Editing a minibinder against a Mesorhizobium lipocalin-like protein

The target is a lipocalin-like domain-containing protein from an unclassified Mesorhizobium.

Target sequence: MSQLKTLLLGSWRMTSWVYEILETGEVLDALGQNPRGIISYSADDRMMVFVLRTDRSTPAALVPTSNEKIALYDSMFAYAGTYSVEHDRIVHHIDMSWNQSWEGTEQVRYLETDGRTLLYRSAPAQNPLDGKDCVHTVRFEKITSTSSH

Starting binder sequence: NISEEFYDLVWDFYREMKNGGPENPPEALLPFFVEMYKEFKKAIGGNKKELKKAKKMMFSLLKYMMRQFKFSPEEMKEVLKEFKKSIK

The predicted pose of the binder on its target:
């Protein structure tokens, strides 16, 4: 087990998700300010991630309306799969997703960690809305349990 | 695709620079990008449209890298000038 993989084991709380326009250096929030998220890595090579926008609306009843379902769907993502750690990056091999189109795909992240903080960077990709090349940066902090005492 | 493969190499270079390795000091950033462009130019051949796309991506990534290593605006301007000159 690589040193990097050993540092990744456990659960991580998302603290920010931004993207930077490569040309200008402008930094924008990807899912609003302070999105909520957890990503977990297990020794059995499984991972899962669950992310919500902080400002999600609570439906009026237990069963959301059609428009509320659309808003809830558009304001989150969640997936699980296996992961592999390669020198300077991690690959998520998705086999379960809130969006069925993501199943069977891969997500590549370039990582930095000291075991307490974790930073992910994406490969450059065009923003679908404006076509500008950007890099996403996602930051996490390790979730630590208080010892039973 | 060409941008993903290039970014893998750029990220390897970034990590070595950040860790202070002797092979990749910050002043090696410009030569690295010049060499990568030469390799991509050979792979693309004479396709002017693809070459223009590669140049645009490389300028944007070079700017991004210089920002990560806290180059001043003046240093960035000089490096970009030399990159443009070197890839003519």

All structures and binding outcomes here are computed predictions, not measurements.

Problem: The starting binder is the first parent, the design to beat. Identify the impact of Y7->H + Q68->S on its predicted binding strength.

Solution: Predicted strength decreases, so the parent stays. Binder Y7, on helix 1, lies against target Y110, A123 and P124, while binder Q68, on helix 3, hydrogen-bonds to target R121. The mutant cannot be placed reliably. Both replacements are smaller and may fall short of their partners, but neither can be blamed alone.

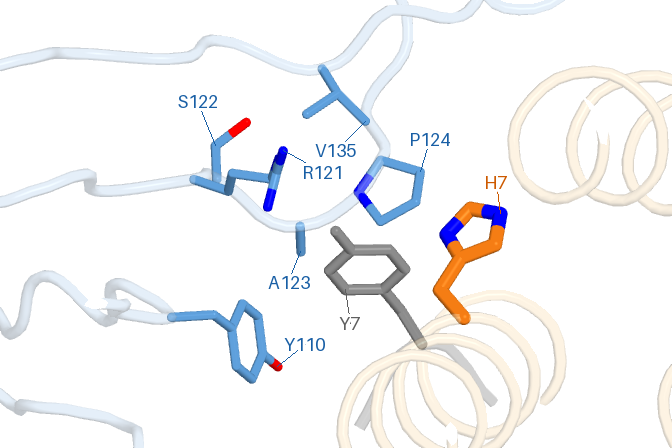
Y7->H, with the old side chain in grey, the new one in orange, and target residues including Y110, A123 and P124 in blue. The close-ups each come from a single predicted structure, whose polar contacts are dashed; the text counts only contacts that most of the models share.

Problem: Is Q68->K a good idea or a bad idea for binding?

Solution: A bad idea; predicted binding drops, and the edit is discarded. The mutant's pose is uncertain, but replacing a neutral hydrogen-bond partner of target R121 with lysine plausibly sets two positive charges against each other.

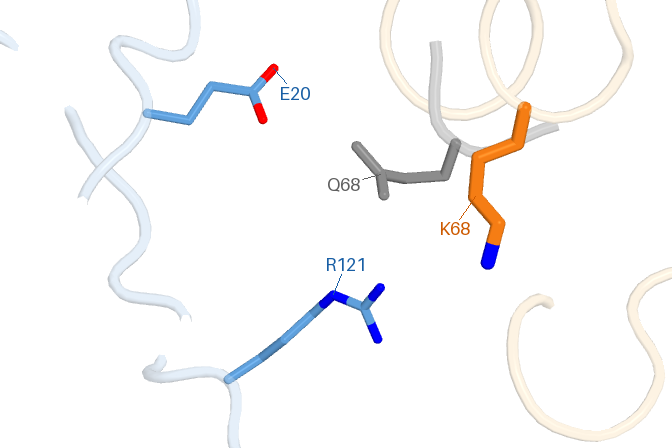
Q68->K, laid onto the parent's pose, near target E20 and R121.

Problem: Say whether Y64->Q raises predicted binding.

Solution: It doesn't; it lowers it sharply, and the parent stays. Binder Y64 rests against target E20, L22 and V135 and hydrogen-bonds to target R121. No dependable pose emerges for the mutant. Glutamine can still form hydrogen bonds, so the likelier loss is the broad packing surface of the ring.

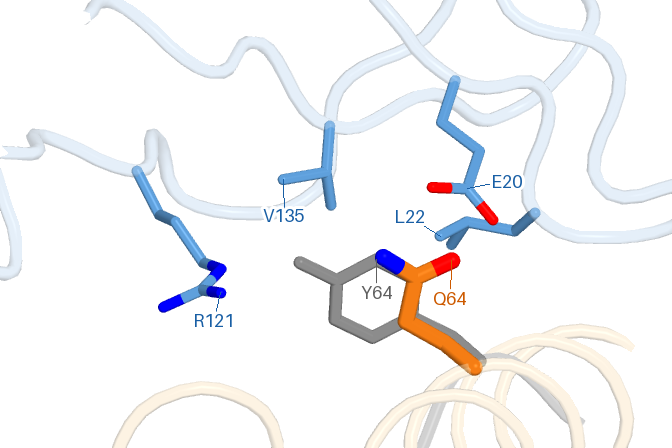
Y64->Q, laid onto the parent's pose, with target E20, L22, R121 and V135.

Problem: What is the binding outcome of E4->H?

Solution: No meaningful shift is predicted, and the edit is not kept. Binder E4, early in helix 1, only grazes target Y110. Histidine settles against target V108, a contact that apparently adds little.

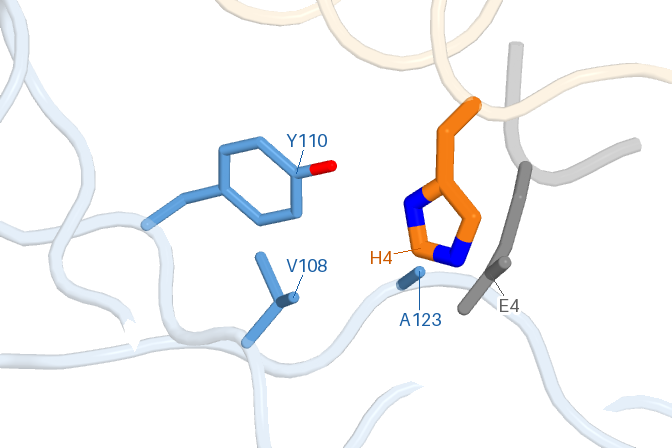
E4->H beside target V108, Y110 and A123.

Problem: D12->S + Y14->M would impair recognition of the target. True?

Solution: Not true; predicted recognition stays steady, and the parent remains. Serine removes the negative charge of binder D12 from beside target D88. Methionine gives up binder Y14's hydrogen bond and packing with target E112, and only brushes target R121. Binder K18 also loses its salt bridge to target E112 and sits near the positive target R121. Relief and loss may cancel, though the pair cannot establish that.

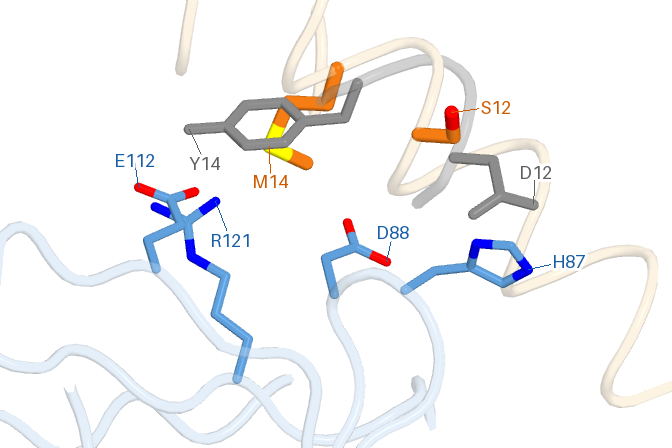
D12->S + Y14->M with target H87, D88, E112 and R121.

Problem: Does D8->Q favour binding or disfavour it?

Solution: Neither, by the prediction, so D8 stays. Glutamine keeps the hydrogen bond to target Y110 but loses the packing there and the salt bridge to target R89. Other contacts shift, including a new hydrogen bond from binder Y7 to target D133, and may compensate.

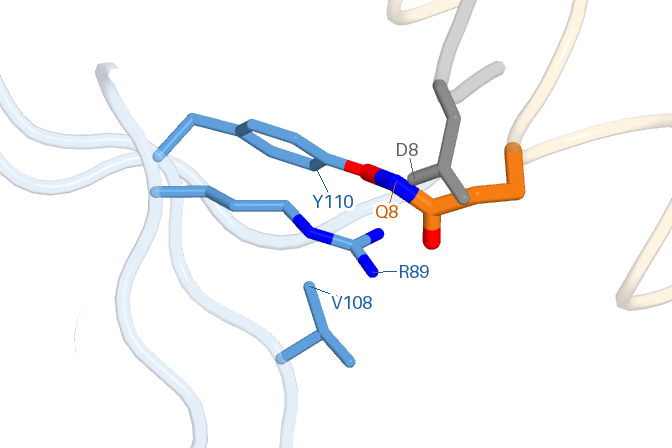
D8->Q near target R89, V108 and Y110.

Problem: Identify the impact of Y64->F on binding strength.

Solution: Computed strength is essentially unaffected, and the parent keeps Y64. Phenylalanine loses the hydrogen bond to target R121 but still covers target E20, L22 and V135. Set beside Y64->Q, this suggests that the ring matters much more than its hydroxyl.

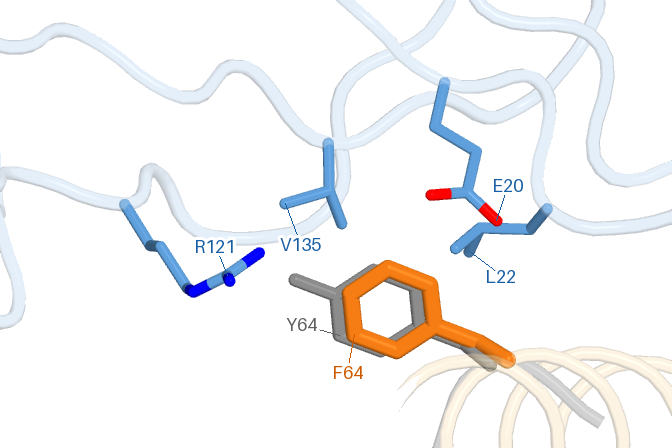
Y64->F among target E20, L22, R121 and V135.

Problem: S60->L: good idea or bad idea for binding?

Solution: Good idea; predicted affinity rises greatly, and this mutant becomes the parent. Binder S60, on helix 3, touches target L22 and hydrogen-bonds to target E23. Leucine trades that bond for packing across target L22, E23 and D133, while binder K63 gains a hydrogen bond to the backbone of target E23. The larger, hydrophobic side chain probably fills space beside this loop that serine leaves open.

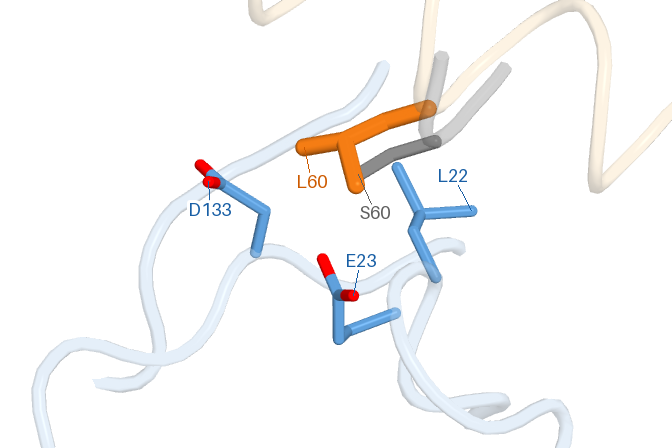
S60->L with target L22, E23 and D133.

Problem: Say whether Y7->F + W11->F raises predicted binding.

Solution: It does, and both edits pass into the new parent. Binder F7 keeps the tyrosine's contacts with target Y110, S122, A123 and P124 and adds target R121 and V135. Binder F11 stays against target Y110 but lacks the tryptophan's contact with target R121. The smaller, wholly nonpolar rings may seat helix 1 more snugly, although their separate contributions are unknown.

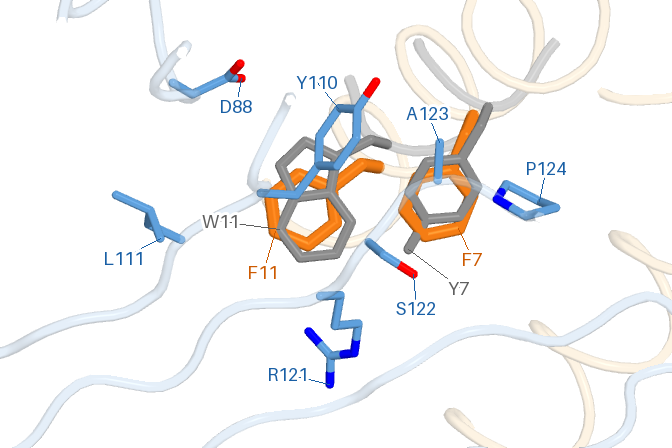
Y7->F + W11->F with target residues including Y110, R121, S122, A123 and P124.

Problem: What is the binding outcome of K63->V + R67->K?

Solution: A large predicted reduction, so neither edit is kept. Valine loses binder K63's salt bridge and backbone hydrogen bond to target E23. Lysine preserves binder R67's salt bridge to target E20, but its hydrogen bond goes to the backbone of target G25 instead of L22. New contacts elsewhere, including a salt bridge from binder K56 to target E23, do not rescue the mutant. A looser hold on this loop is a likely cause, through either edit or both.

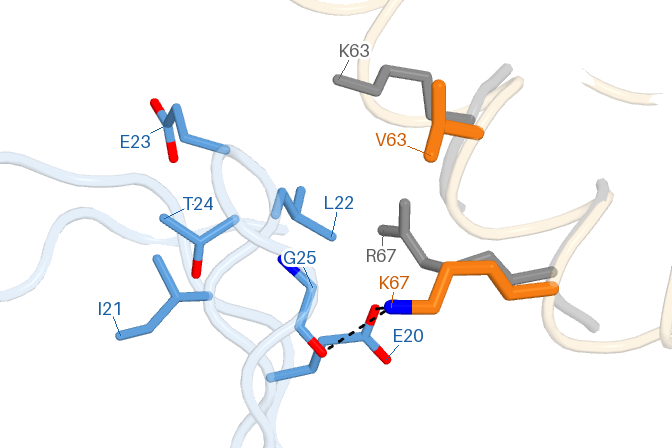
K63->V + R67->K along target residues E20 to G25.

Problem: K56->E + Y64->A would impair recognition of the target. True?

Solution: True; predicted recognition is severely impaired, and the parent stands. Binder K56 only skims target D133, whereas binder Y64 lies across target E20, L22 and V135. The mutant has no reliable placement. Losing the ring fits the earlier results at position 64, but glutamate near the acidic target D133 could also hurt.

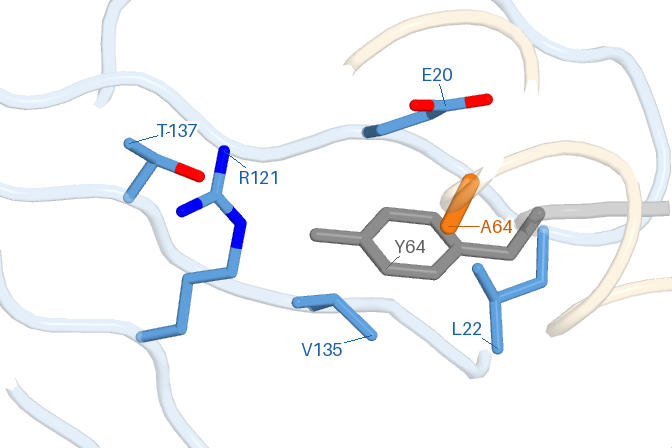
Y64->A with target E20, L22, R121, V135 and T137.

Problem: Does K63->Y favour binding or disfavour it?

Solution: It strongly disfavours predicted binding, so K63 stays. The lysine engages both the charged side chain and the backbone of target E23. The mutant's contacts are uncertain, but tyrosine cannot make that salt bridge, and its bulk may fit poorly. Like the mutant containing K63->V, this points to a need for positive charge here.

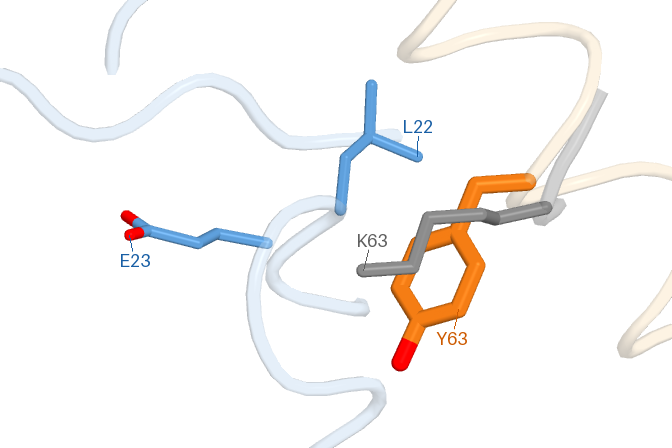
K63->Y beside target L22 and E23.

Problem: Identify the impact of K53->E on binding strength.

Solution: Modelled strength is about the same, and the parent is retained. Neither residue at this helix 3 position makes lasting contact with the target, which probably explains why even a charge reversal is tolerated.

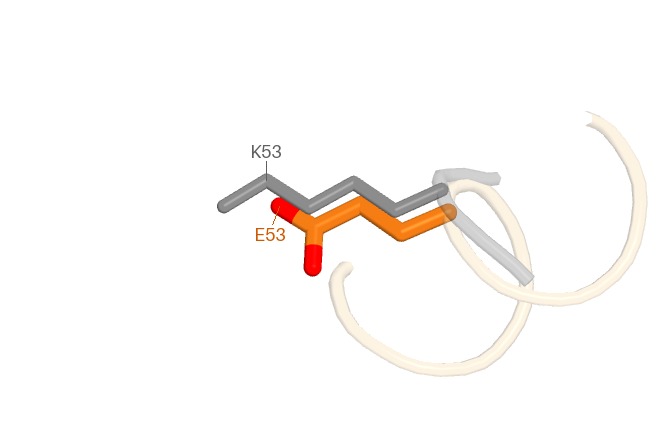
K53->E, with no target residue close enough to be drawn.

Problem: Is D12->I + Y64->R a good idea or a bad idea for binding?

Solution: A bad idea; predicted binding drops steeply, and both edits are discarded. Isoleucine removes a like charge near target D88, while arginine replaces binder Y64's ring with a positive charge that could repel target R121. No trustworthy pose results. Earlier mutants make position 64 the stronger suspect, without clearing D12->I.

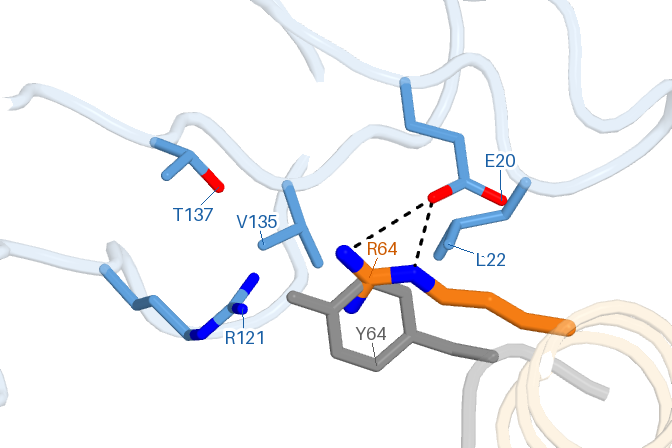
Y64->R with target E20, L22, R121, V135 and T137.

Problem: Say whether R15->L raises predicted binding.

Solution: It does, and the mutant becomes the parent. Binder R15, on helix 1, makes a salt bridge to target D88 and a hydrogen bond to its backbone. Leucine gives up both and nestles against target D88 and E112. Binder D12 now forms a salt bridge with target R89 instead of sitting close to target D88. New hydrogen bonds also link binder D8 to target R89 and binder Y14 to target E112. The gain may come from these better-paired neighbours as much as from the leucine itself.

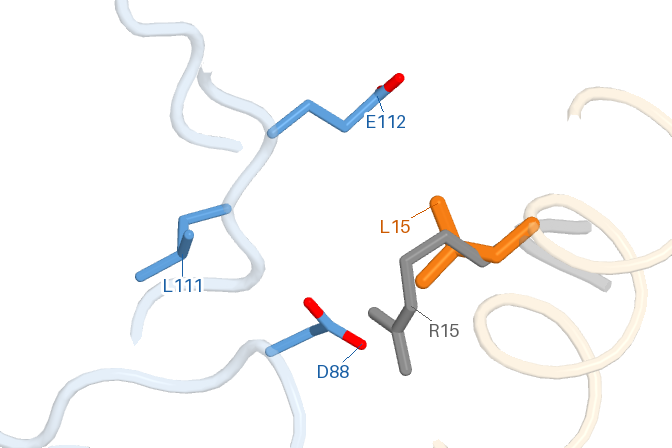
R15->L near target D88, L111 and E112.

Problem: What is the binding outcome of L61->K?

Solution: A large reduction is predicted, and L61 stays. This helix 3 leucine only grazes target L22 and P124, and the mutant cannot be placed with confidence, so the contacts do not explain the size of the loss. Lysine might bring charge into a sheltered spot or disturb the binder's own packing.

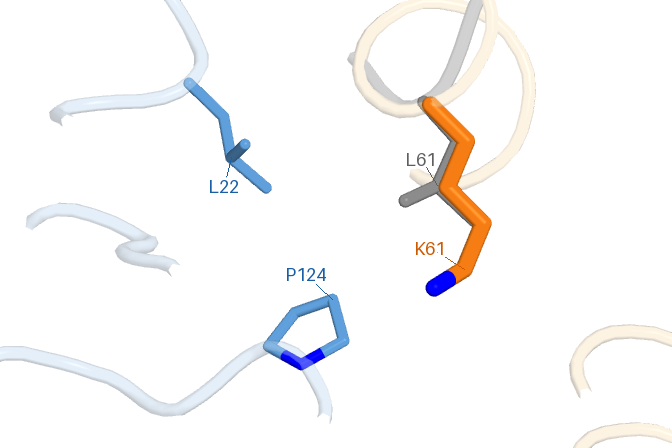
L61->K, laid onto the parent's pose, near target L22 and P124.

Problem: E4->K would impair recognition of the target. True?

Solution: Not true; computed recognition holds steady, and the parent is unchanged. Binder E4 lightly touches target Y110 and A123, while lysine lies against target V108 and A123. The sign of the charge seems unimportant here.

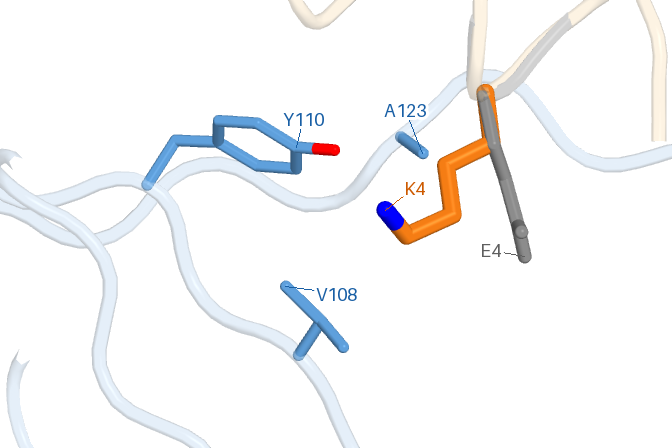
E4->K with target V108, Y110 and A123.

Problem: Does M58->L favour binding or disfavour it?

Solution: Neither, it seems from the prediction, so M58 stays. One hydrophobic side chain replaces another on helix 3, and neither engages the target consistently.

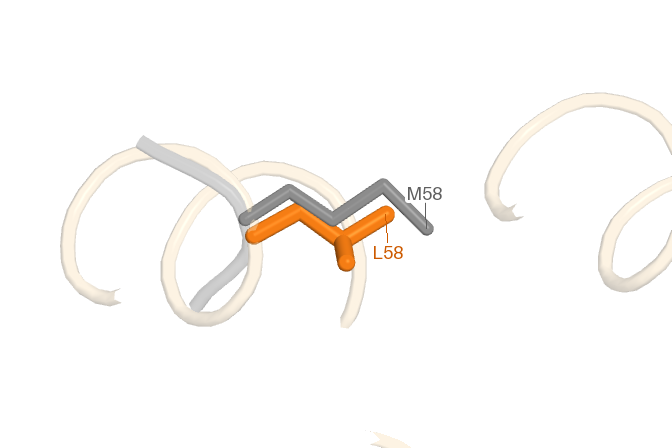
M58->L, with no target residue near enough to be shown.

Problem: Identify the impact of E4->Q on binding strength.

Solution: Predicted strength is essentially unaffected, and the edit is not kept. Glutamine rests against target A123, which the glutamate only brushes. With histidine and lysine also making little difference, binder position 4 appears to be peripheral.

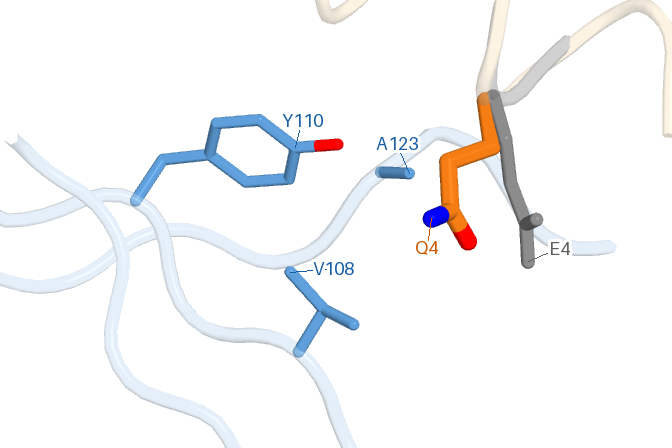
E4->Q beside target V108, Y110 and A123.

The best design overall carries Y7->F + W11->F + R15->L + S60->L. It is predicted to bind far better than the starting binder, with a confidently modelled interface.

Final binder sequence: NISEEFFDLVFDFYLEMKNGGPENPPEALLPFFVEMYKEFKKAIGGNKKELKKAKKMMFLLLKYMMRQFKFSPEEMKEVLKEFKKSIK

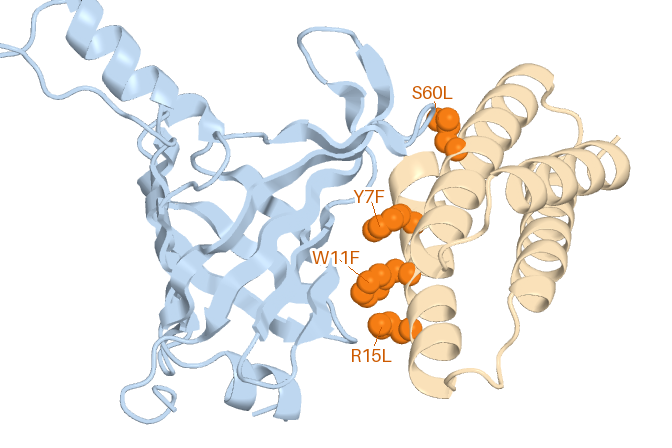
The whole final complex, with the target in pale blue, the binder in pale orange, and side chains that differ from the start as orange spheres.

The predictions favour hydrophobic packing from two binder helices, supported by complementary charges. On helix 1, they favour phenylalanines at positions 7 and 11, tested only as a pair, against target Y110, with binder F7 also reaching target R121, A123 and P124. Leucine is preferred to arginine at position 15, even beside the acidic target D88 and E112. Binder D8 and D12 pair with target R89, and binder Y14 and K18 with target E112, although edits at positions 8, 12 and 14 make little net difference in the starting binder.

On helix 3, the predictions favour leucine at position 60 against target L22, E23 and D133, lysine at 63 opposite target E23, and an aromatic ring at 64 over target E20, L22 and V135. They also favour keeping binder L61, Q68 and R67, though the last is never edited alone. The changes to avoid are removing the ring at 64, giving up the lysine at 63, and placing lysine at 61 or 68. Binder positions 4, 53 and 58 tolerate the edits tried but offer no predicted gain.